# Tuning a helical minibinder against an HPt domain

The target is an HPt domain-containing protein from Desulfotalea psychrophila, and the binder is an 89-residue minibinder.

Target sequence: MWWIGDIYYILKGDTMCEEVSRTCIKKHLLEQFGLEEAQIDALIPRFCTAMIQNQQELDTAIASAVMADIARAAHKIKGALLNLGLQGAGDCALTIEQAAKQESVSFDFSGVSGKLAEILRPLQQ

Starting binder: MKELIKAILKLLKDKETRAEAFAALKKILNNGKIPSESELKKLLAKIKADTKEFVKVIKQFKDNFSDGFFQFLKIIVEVNNEQKKKKNQ

The site is mostly helical. It has a hydrophobic patch made of target L29, F33, L43, F47 and L84, with polar side chains nearby, including Q39, R46, N54, K76 and N83. The starting binder engages it mainly through helix 5. Binder F72, I75, I76 and V79 supply the nonpolar face, while binder D67 lies against target K76, Q71 hydrogen bonds to target N54, and E82 pairs with target R46. From helix 1, binder I5 rests on target F33.

Every structure and outcome here comes from computation, and nothing has been measured. Each step makes substitutions in the binder and is compared with the parent sequence, meaning the best design up to that point.

## Step 1: D67P/N80T

This pair is predicted to be helpful. Both positions are in helix 5. P67 keeps the contact that the aspartate makes with target K76, and T80 forms a hydrogen bond to target Q39, which the asparagine only grazes. The binder also shifts on the target, bringing its I76 against target F47.

Proline often suits the beginning of a helix, so P67 may steady this end of the binding segment. The new hydrogen bond or the extra packing could matter too, and the step cannot separate them. Both substitutions enter the parent sequence.

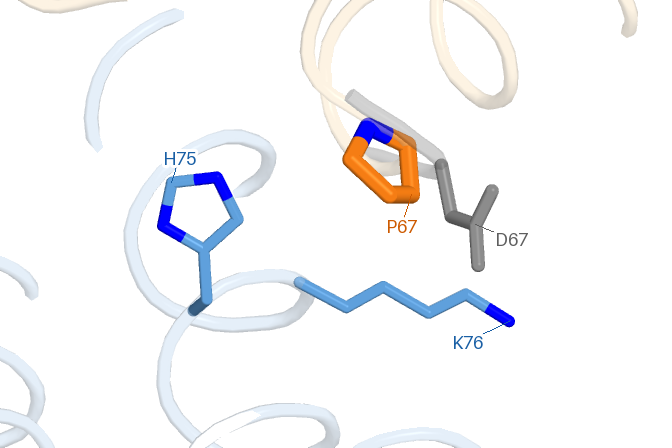
D67P beside target H75 and K76, with the old side chain in gray, the new one in orange and target residues in blue. The close-ups each come from a single predicted structure, whose polar contacts are dashed; the text follows the consensus of the predictions, so the two can differ.

## Step 2: K6Q

The modelled interaction is essentially unchanged. In helix 1, K6 has no lasting contact with the target, whereas Q6 hydrogen bonds to the backbone of target F33 and G34. An exposed hydrogen bond has to compete with water, which may be why this one brings no clear gain. The parent sequence keeps K6.

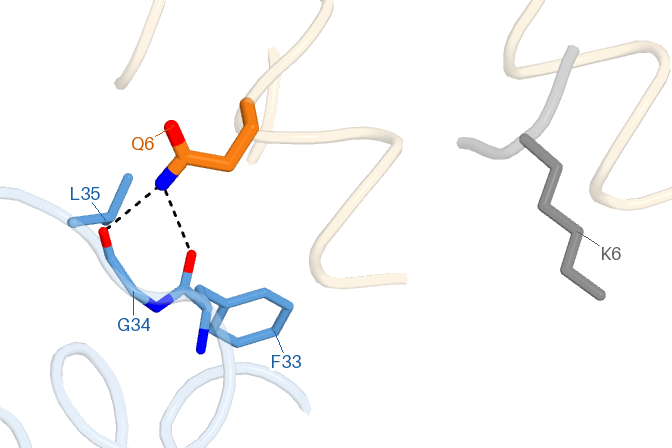
K6Q near target F33, G34 and L35, with the old binder laid onto the new pose.

## Step 3: Q71R/I75L/E78D

These substitutions are predicted to be very harmful. In the parent, Q71 hydrogen bonds to target N54, I75 sits against target R46 and F47, and E78 forms a salt bridge with that same arginine. The variant cannot be placed reliably on the target, so it has no new contacts to interpret.

Each of these helix 5 changes is a plausible culprit: arginine adds bulk and charge, leucine branches differently from isoleucine, and aspartate has less reach than glutamate. None is kept.

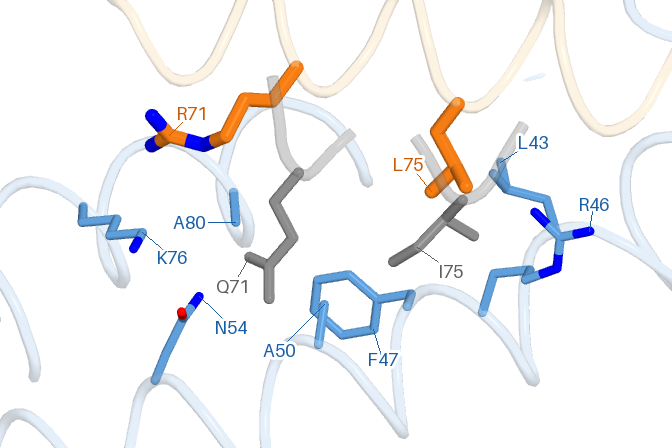
I75L and Q71R with target L43, R46, F47, A50, N54, K76 and A80.

## Step 4: K6Q/K41E/Q83T

Here the modelled interaction gets much stronger. Q6 gains a hydrogen bond to the backbone of target F33. Position 41, in helix 3, makes no consistent contact as either lysine or glutamate. In helix 5, Q83 brushes target A38, Q39 and A42, while the shorter T83 brushes only A42.

These contacts do not explain so large a gain. K6Q alone is neutral in step 2, which suggests that K41E, Q83T or the combination matters, perhaps through overall charge or a better fit at the rim. All three join the parent sequence.

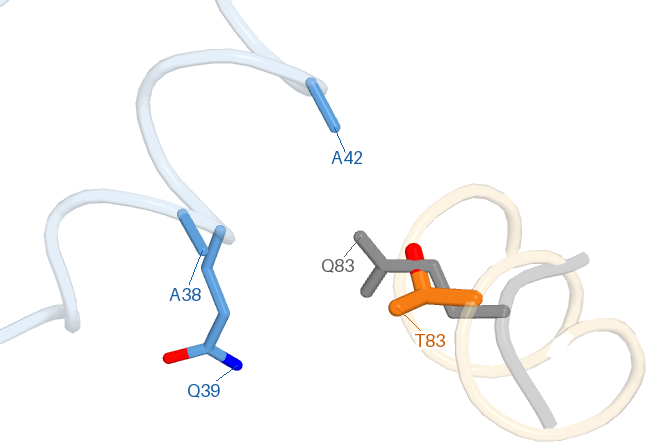
Q83T next to target A38, Q39 and A42.

## Step 5: I5L/F70Y

The prediction is a much weaker interaction. L5 still lies against target F33, as I5 does, and position 70 in helix 5 has no stable target contact with either ring. The binder does, however, settle into a different pose.

Altered branching at position 5 or the added hydroxyl at 70 might change how the binder's helices fit together, but the contacts leave the cause open. The parent sequence stands.

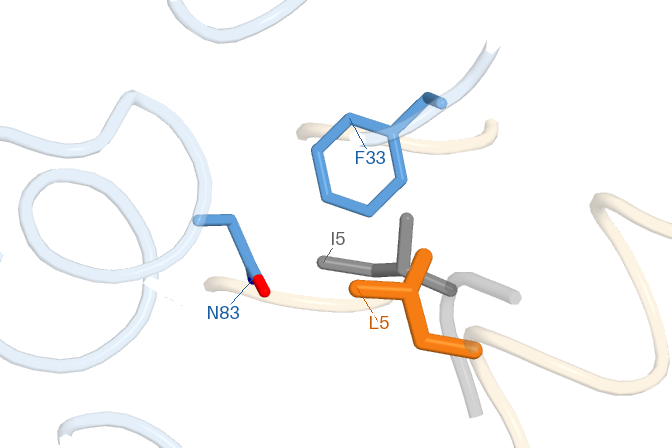
I5L with target F33 and N83, the old binder superimposed on the new pose.

## Step 6: L44K/K56E/F69D

Together these are predicted to be strongly harmful. Positions 44 and 56, in helices 3 and 4, do not engage the target before or after. In helix 5, D69 replaces the phenylalanine's glancing contact with target N83 by a hydrogen bond. Meanwhile, target F33 loses its contact with binder K2 and gains one with binder L9.

A lysine in place of L44 could disturb the binder's own hydrophobic packing, and the rearrangement around F33 could also cost something. Blame cannot be assigned among three changes, and the set is dropped.

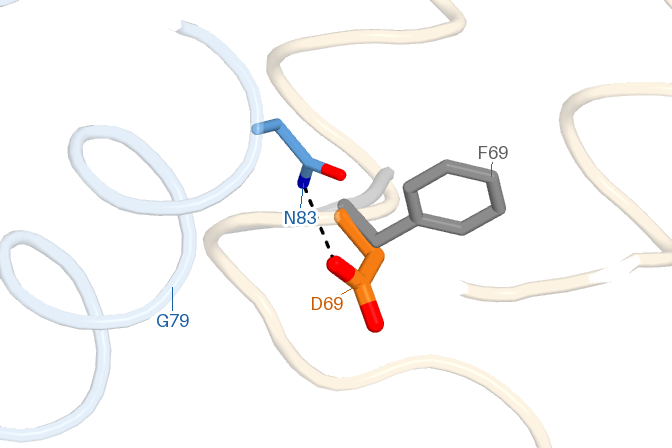
F69D beside target G79 and N83.

## Step 7: P67H/F69L/F72L

The modelled interaction weakens sharply. Binder F72 reaches target L29, F33, F47, N83 and L84. L72 retains the last three and adds target A80, but loses L29 and F33. H67 touches target K76 only, where the parent's proline also meets H75, and position 69 stays in marginal contact with target N83.

A reasonable inference is that leucine cannot span the hydrophobic pocket as the aromatic ring does, although losing the proline may contribute. The parent sequence is unchanged.

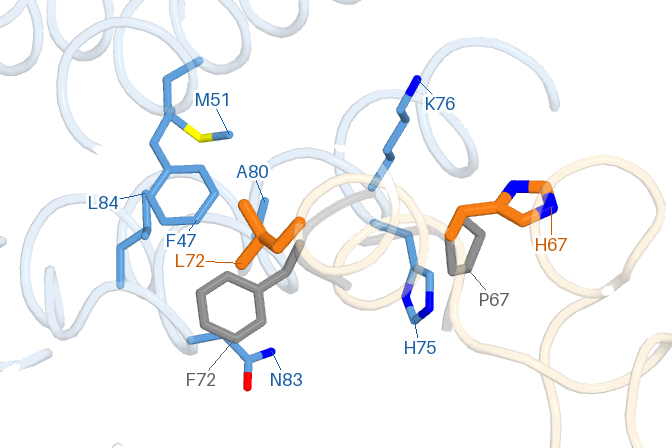
F72L and P67H among target F47, M51, H75, K76, A80, N83 and L84.

## Step 8: L9I/F69D

This combination is predicted to do considerable harm. In helix 1, L9 only skims target L35 and Q39, while I9 presses against target F33 and L35. D69 again hydrogen bonds to target N83. Binder K2 leaves target F33 for a hydrogen bond to Q32, and binder Q6 gains contacts with F33 and the Q32 backbone.

Added contacts clearly do not guarantee a better prediction. Helix 1 may be seated less favorably despite them. Neither substitution is carried forward from this step.

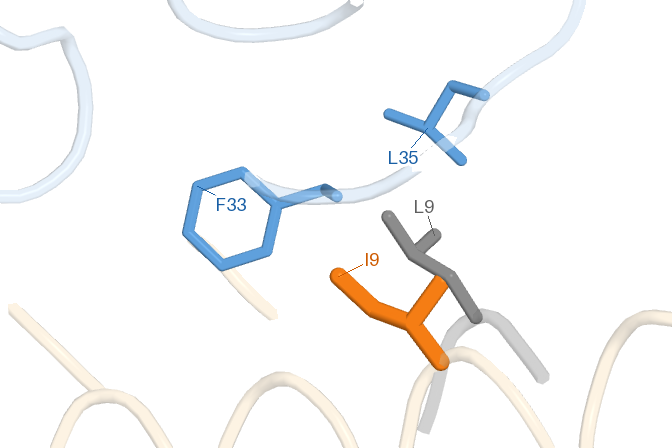
L9I near target F33 and L35, with the old binder overlaid on the new pose.

## Step 9: I5H/L9I/V79A

A much weaker modelled interaction results. H5 remains on target F33 and I9 joins it there, but binder K2 loses its contact with that ring and the pose moves. In helix 5, A79 keeps the valine's contacts with target L43 and R46 while giving up A42.

Histidine is more polar than isoleucine and alanine covers less surface than valine, so hydrophobic packing may suffer on both helices. The variant is set aside.

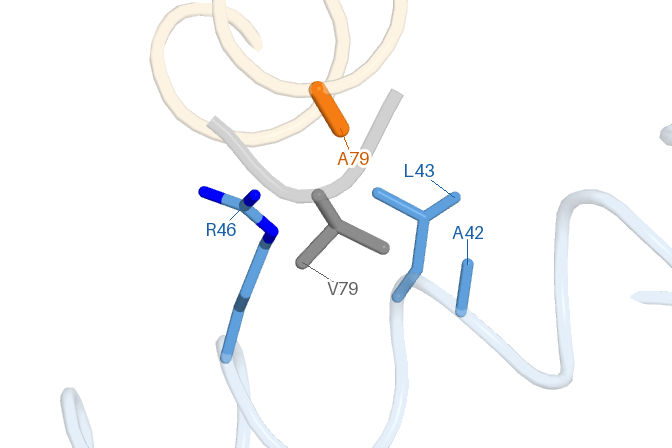
V79A facing target A42, L43 and R46.

## Step 10: K13V/T83M

The pair is predicted to be very harmful. Position 13 in helix 1 has no persistent target contact in either form. M83 lies across target A38, Q39 and A42, where threonine just reaches A42.

A long side chain may crowd this edge of the site, which would fit the gain that accompanies Q83T in step 4. Alternatively, valine, a poorer helix former than lysine, may unsettle helix 1. The parent sequence keeps K13 and T83.

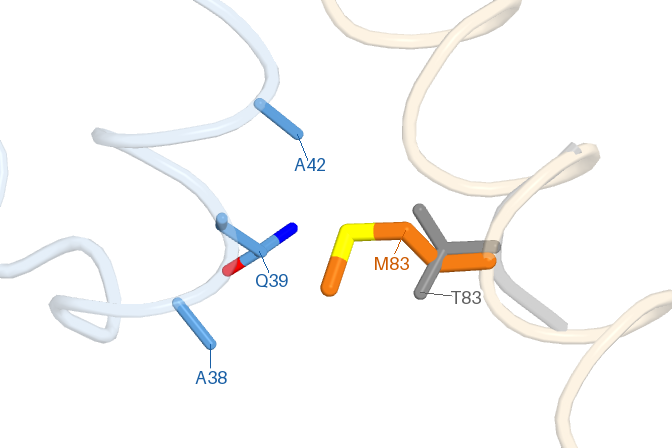
T83M against target A38, Q39 and A42.

## Step 11: K2N/P67Y/I75W

The modelled interaction gets far weaker. In the parent, K2 contacts target F33, P67 contacts target H75 and K76, and I75 contacts target R46 and F47. No trustworthy bound arrangement emerges for the variant.

Tryptophan may be too large for the space beside F47. Step 3 also replaces I75 and also loses a reliable pose, which is suggestive, but both steps change other interface residues as well. Nothing is retained.

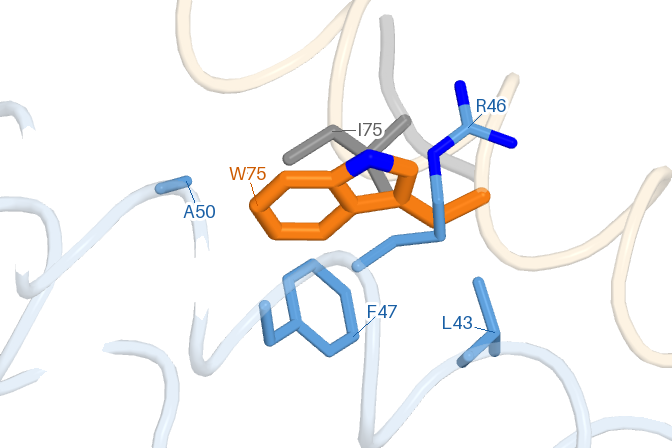
I75W with target L43, R46, F47 and A50, the variant laid onto the earlier design's pose.

## Step 12: F72M/E82N

These two are predicted to be harmful. M72 preserves most of the phenylalanine's contacts and adds target A80, but does not reach target L29. N82 loses the glutamate's salt bridge to target R46. New contacts from binder K2, Q6 and I76, to target Q32, the G34 backbone and F33 respectively, do not make up the difference.

Both replacements tried at position 72 lose L29, consistent with the ring filling the pocket better. The missing charge pair could equally explain this result. The parent sequence stays as it is.

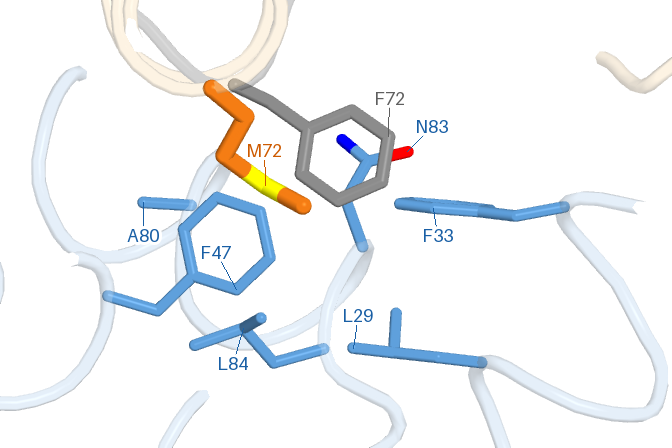
F72M surrounded by target L29, F33, F47, A80, N83 and L84.

## Step 13: K13V/T80L

The predicted interaction is much weaker. V13 again stays clear of the target. L80 packs against target Q39, which T80 touches only lightly in the current parent. Binder K2 moves from target F33 to Q32, and binder Q6 hydrogen bonds to the Q32 backbone.

K13V is shared with step 10, making it a suspect, though it is not tested alone. Leucine may also be a poor partner for the polar Q39. Both substitutions are discarded.

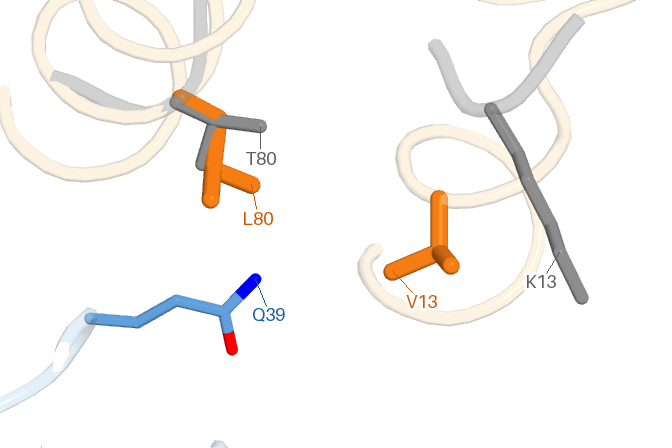
T80L and K13V, shown with target Q39.

## Step 14: L9I

On its own, this substitution is predicted to be harmful. Leucine and isoleucine both make only faint contact with target L35 and Q39, so the contacts offer no explanation. Isoleucine branches closer to the backbone and may fit helix 1 less comfortably. L9I could therefore account for some of the loss in steps 8 and 9, and L9 stays.

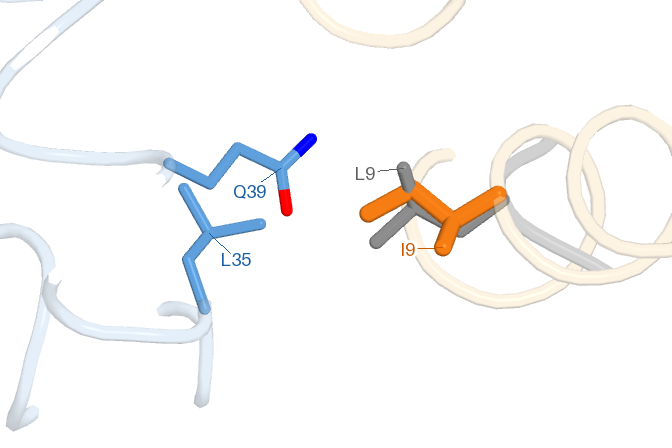
L9I beside target L35 and Q39.

## Step 15: K2L

The modelled interaction becomes far weaker. K2 lies against target F33, while L2 makes no lasting target contact. Lysine's long, flexible chain can cover an aromatic ring while leaving its charge in water, and leucine may be unable to reproduce that arrangement. The parent sequence retains K2.

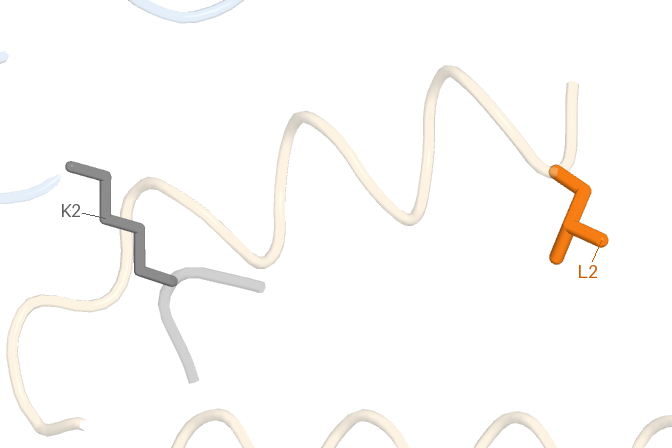
K2L with the old binder laid onto the new pose and no target residue close enough to draw.

## Step 16: K2L/I5L

This pair is predicted to be highly harmful. Both leucines contact target F33, as the original residues do. Binder L9 also gains packing with target F33 and L35, and binder Q6 bonds to the backbone of target Q32.

Since L2 reaches F33 here and the design still fares badly, simply touching the ring is not enough. Lysine's charge or shape may matter, and I5L, also present in step 5, may add its own cost. Neither is adopted.

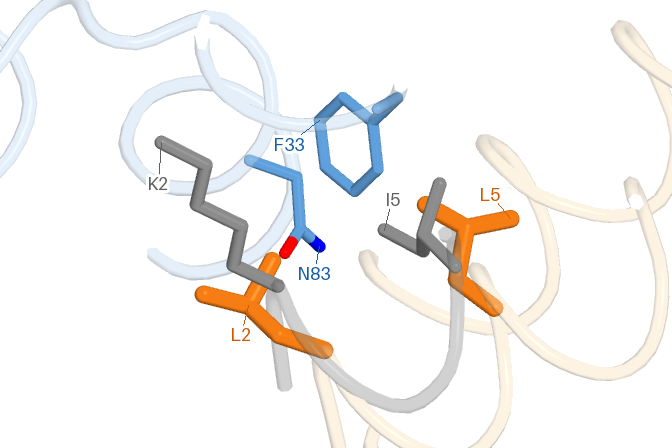
K2L and I5L near target F33 and N83, with the old binder placed onto the new pose.

## Step 17: F69D

Taken alone, F69D is predicted to be helpful. A ring that scarcely meets target N83 gives way to a carboxylate that hydrogen bonds to it, and binder S66 gains contact with target H75. A small polar residue probably suits this rim better, and aspartate is often favorable in the first turn of a helix.

The losses in steps 6 and 8 thus seem to come from the accompanying substitutions, or from their combination with D69. F69D enters the parent sequence.

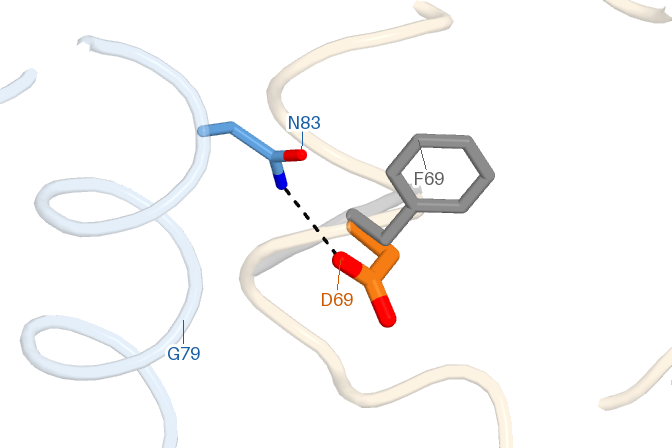
F69D with target G79 and N83.

## What the target wants from a binder

The best design comes from step 17 and carries K6Q/K41E/D67P/F69D/N80T/Q83T. Its modelled interaction is much stronger than that of the starting binder, and its interface is predicted with confidence.

Final binder: MKELIQAILKLLKDKETRAEAFAALKKILNNGKIPSESELEKLLAKIKADTKEFVKVIKQFKDNFSPGDFQFLKIIVEVTNETKKKKNQ

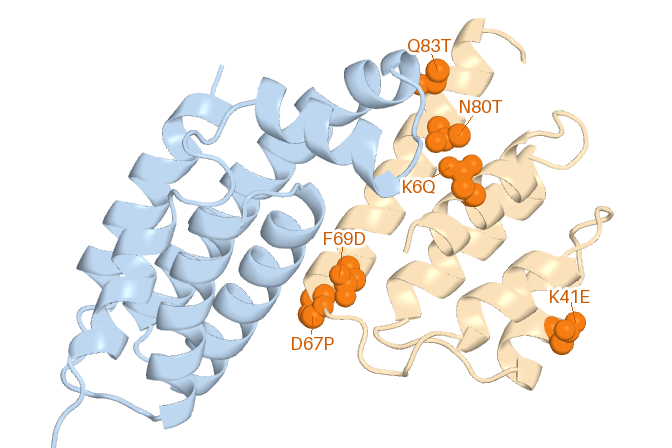
The final complex, with the target in pale blue, the binder in pale orange and side chains that differ from the start as orange spheres.

The predictions favor a hydrophobic stripe along binder helix 5: an aromatic F72 spanning target L29, F33, F47 and L84, with medium-sized branched residues at I75, I76 and V79 covering the surface around target A42, L43 and F47. Polar partners flank it, with binder D69 meeting target N83, Q71 meeting target N54, and E78 and E82 pairing with target R46. Binder S66 and P67 rest on target H75 and K76. On the helix 1 side, binder M1, K2 and I5 gather around the ring of target F33 while Q6 bonds to its backbone.

The clearest predicted preferences, each isolated by a single substitution, are aspartate over phenylalanine at binder position 69, lysine over leucine at 2, and leucine over isoleucine at 9. With less certainty, because the changes come in groups, the predictions disfavor replacing I5, F72 or I75, shrinking V79, shortening or neutralizing the glutamates facing target R46, putting valine at 13, and placing large nonpolar residues at 80 or 83.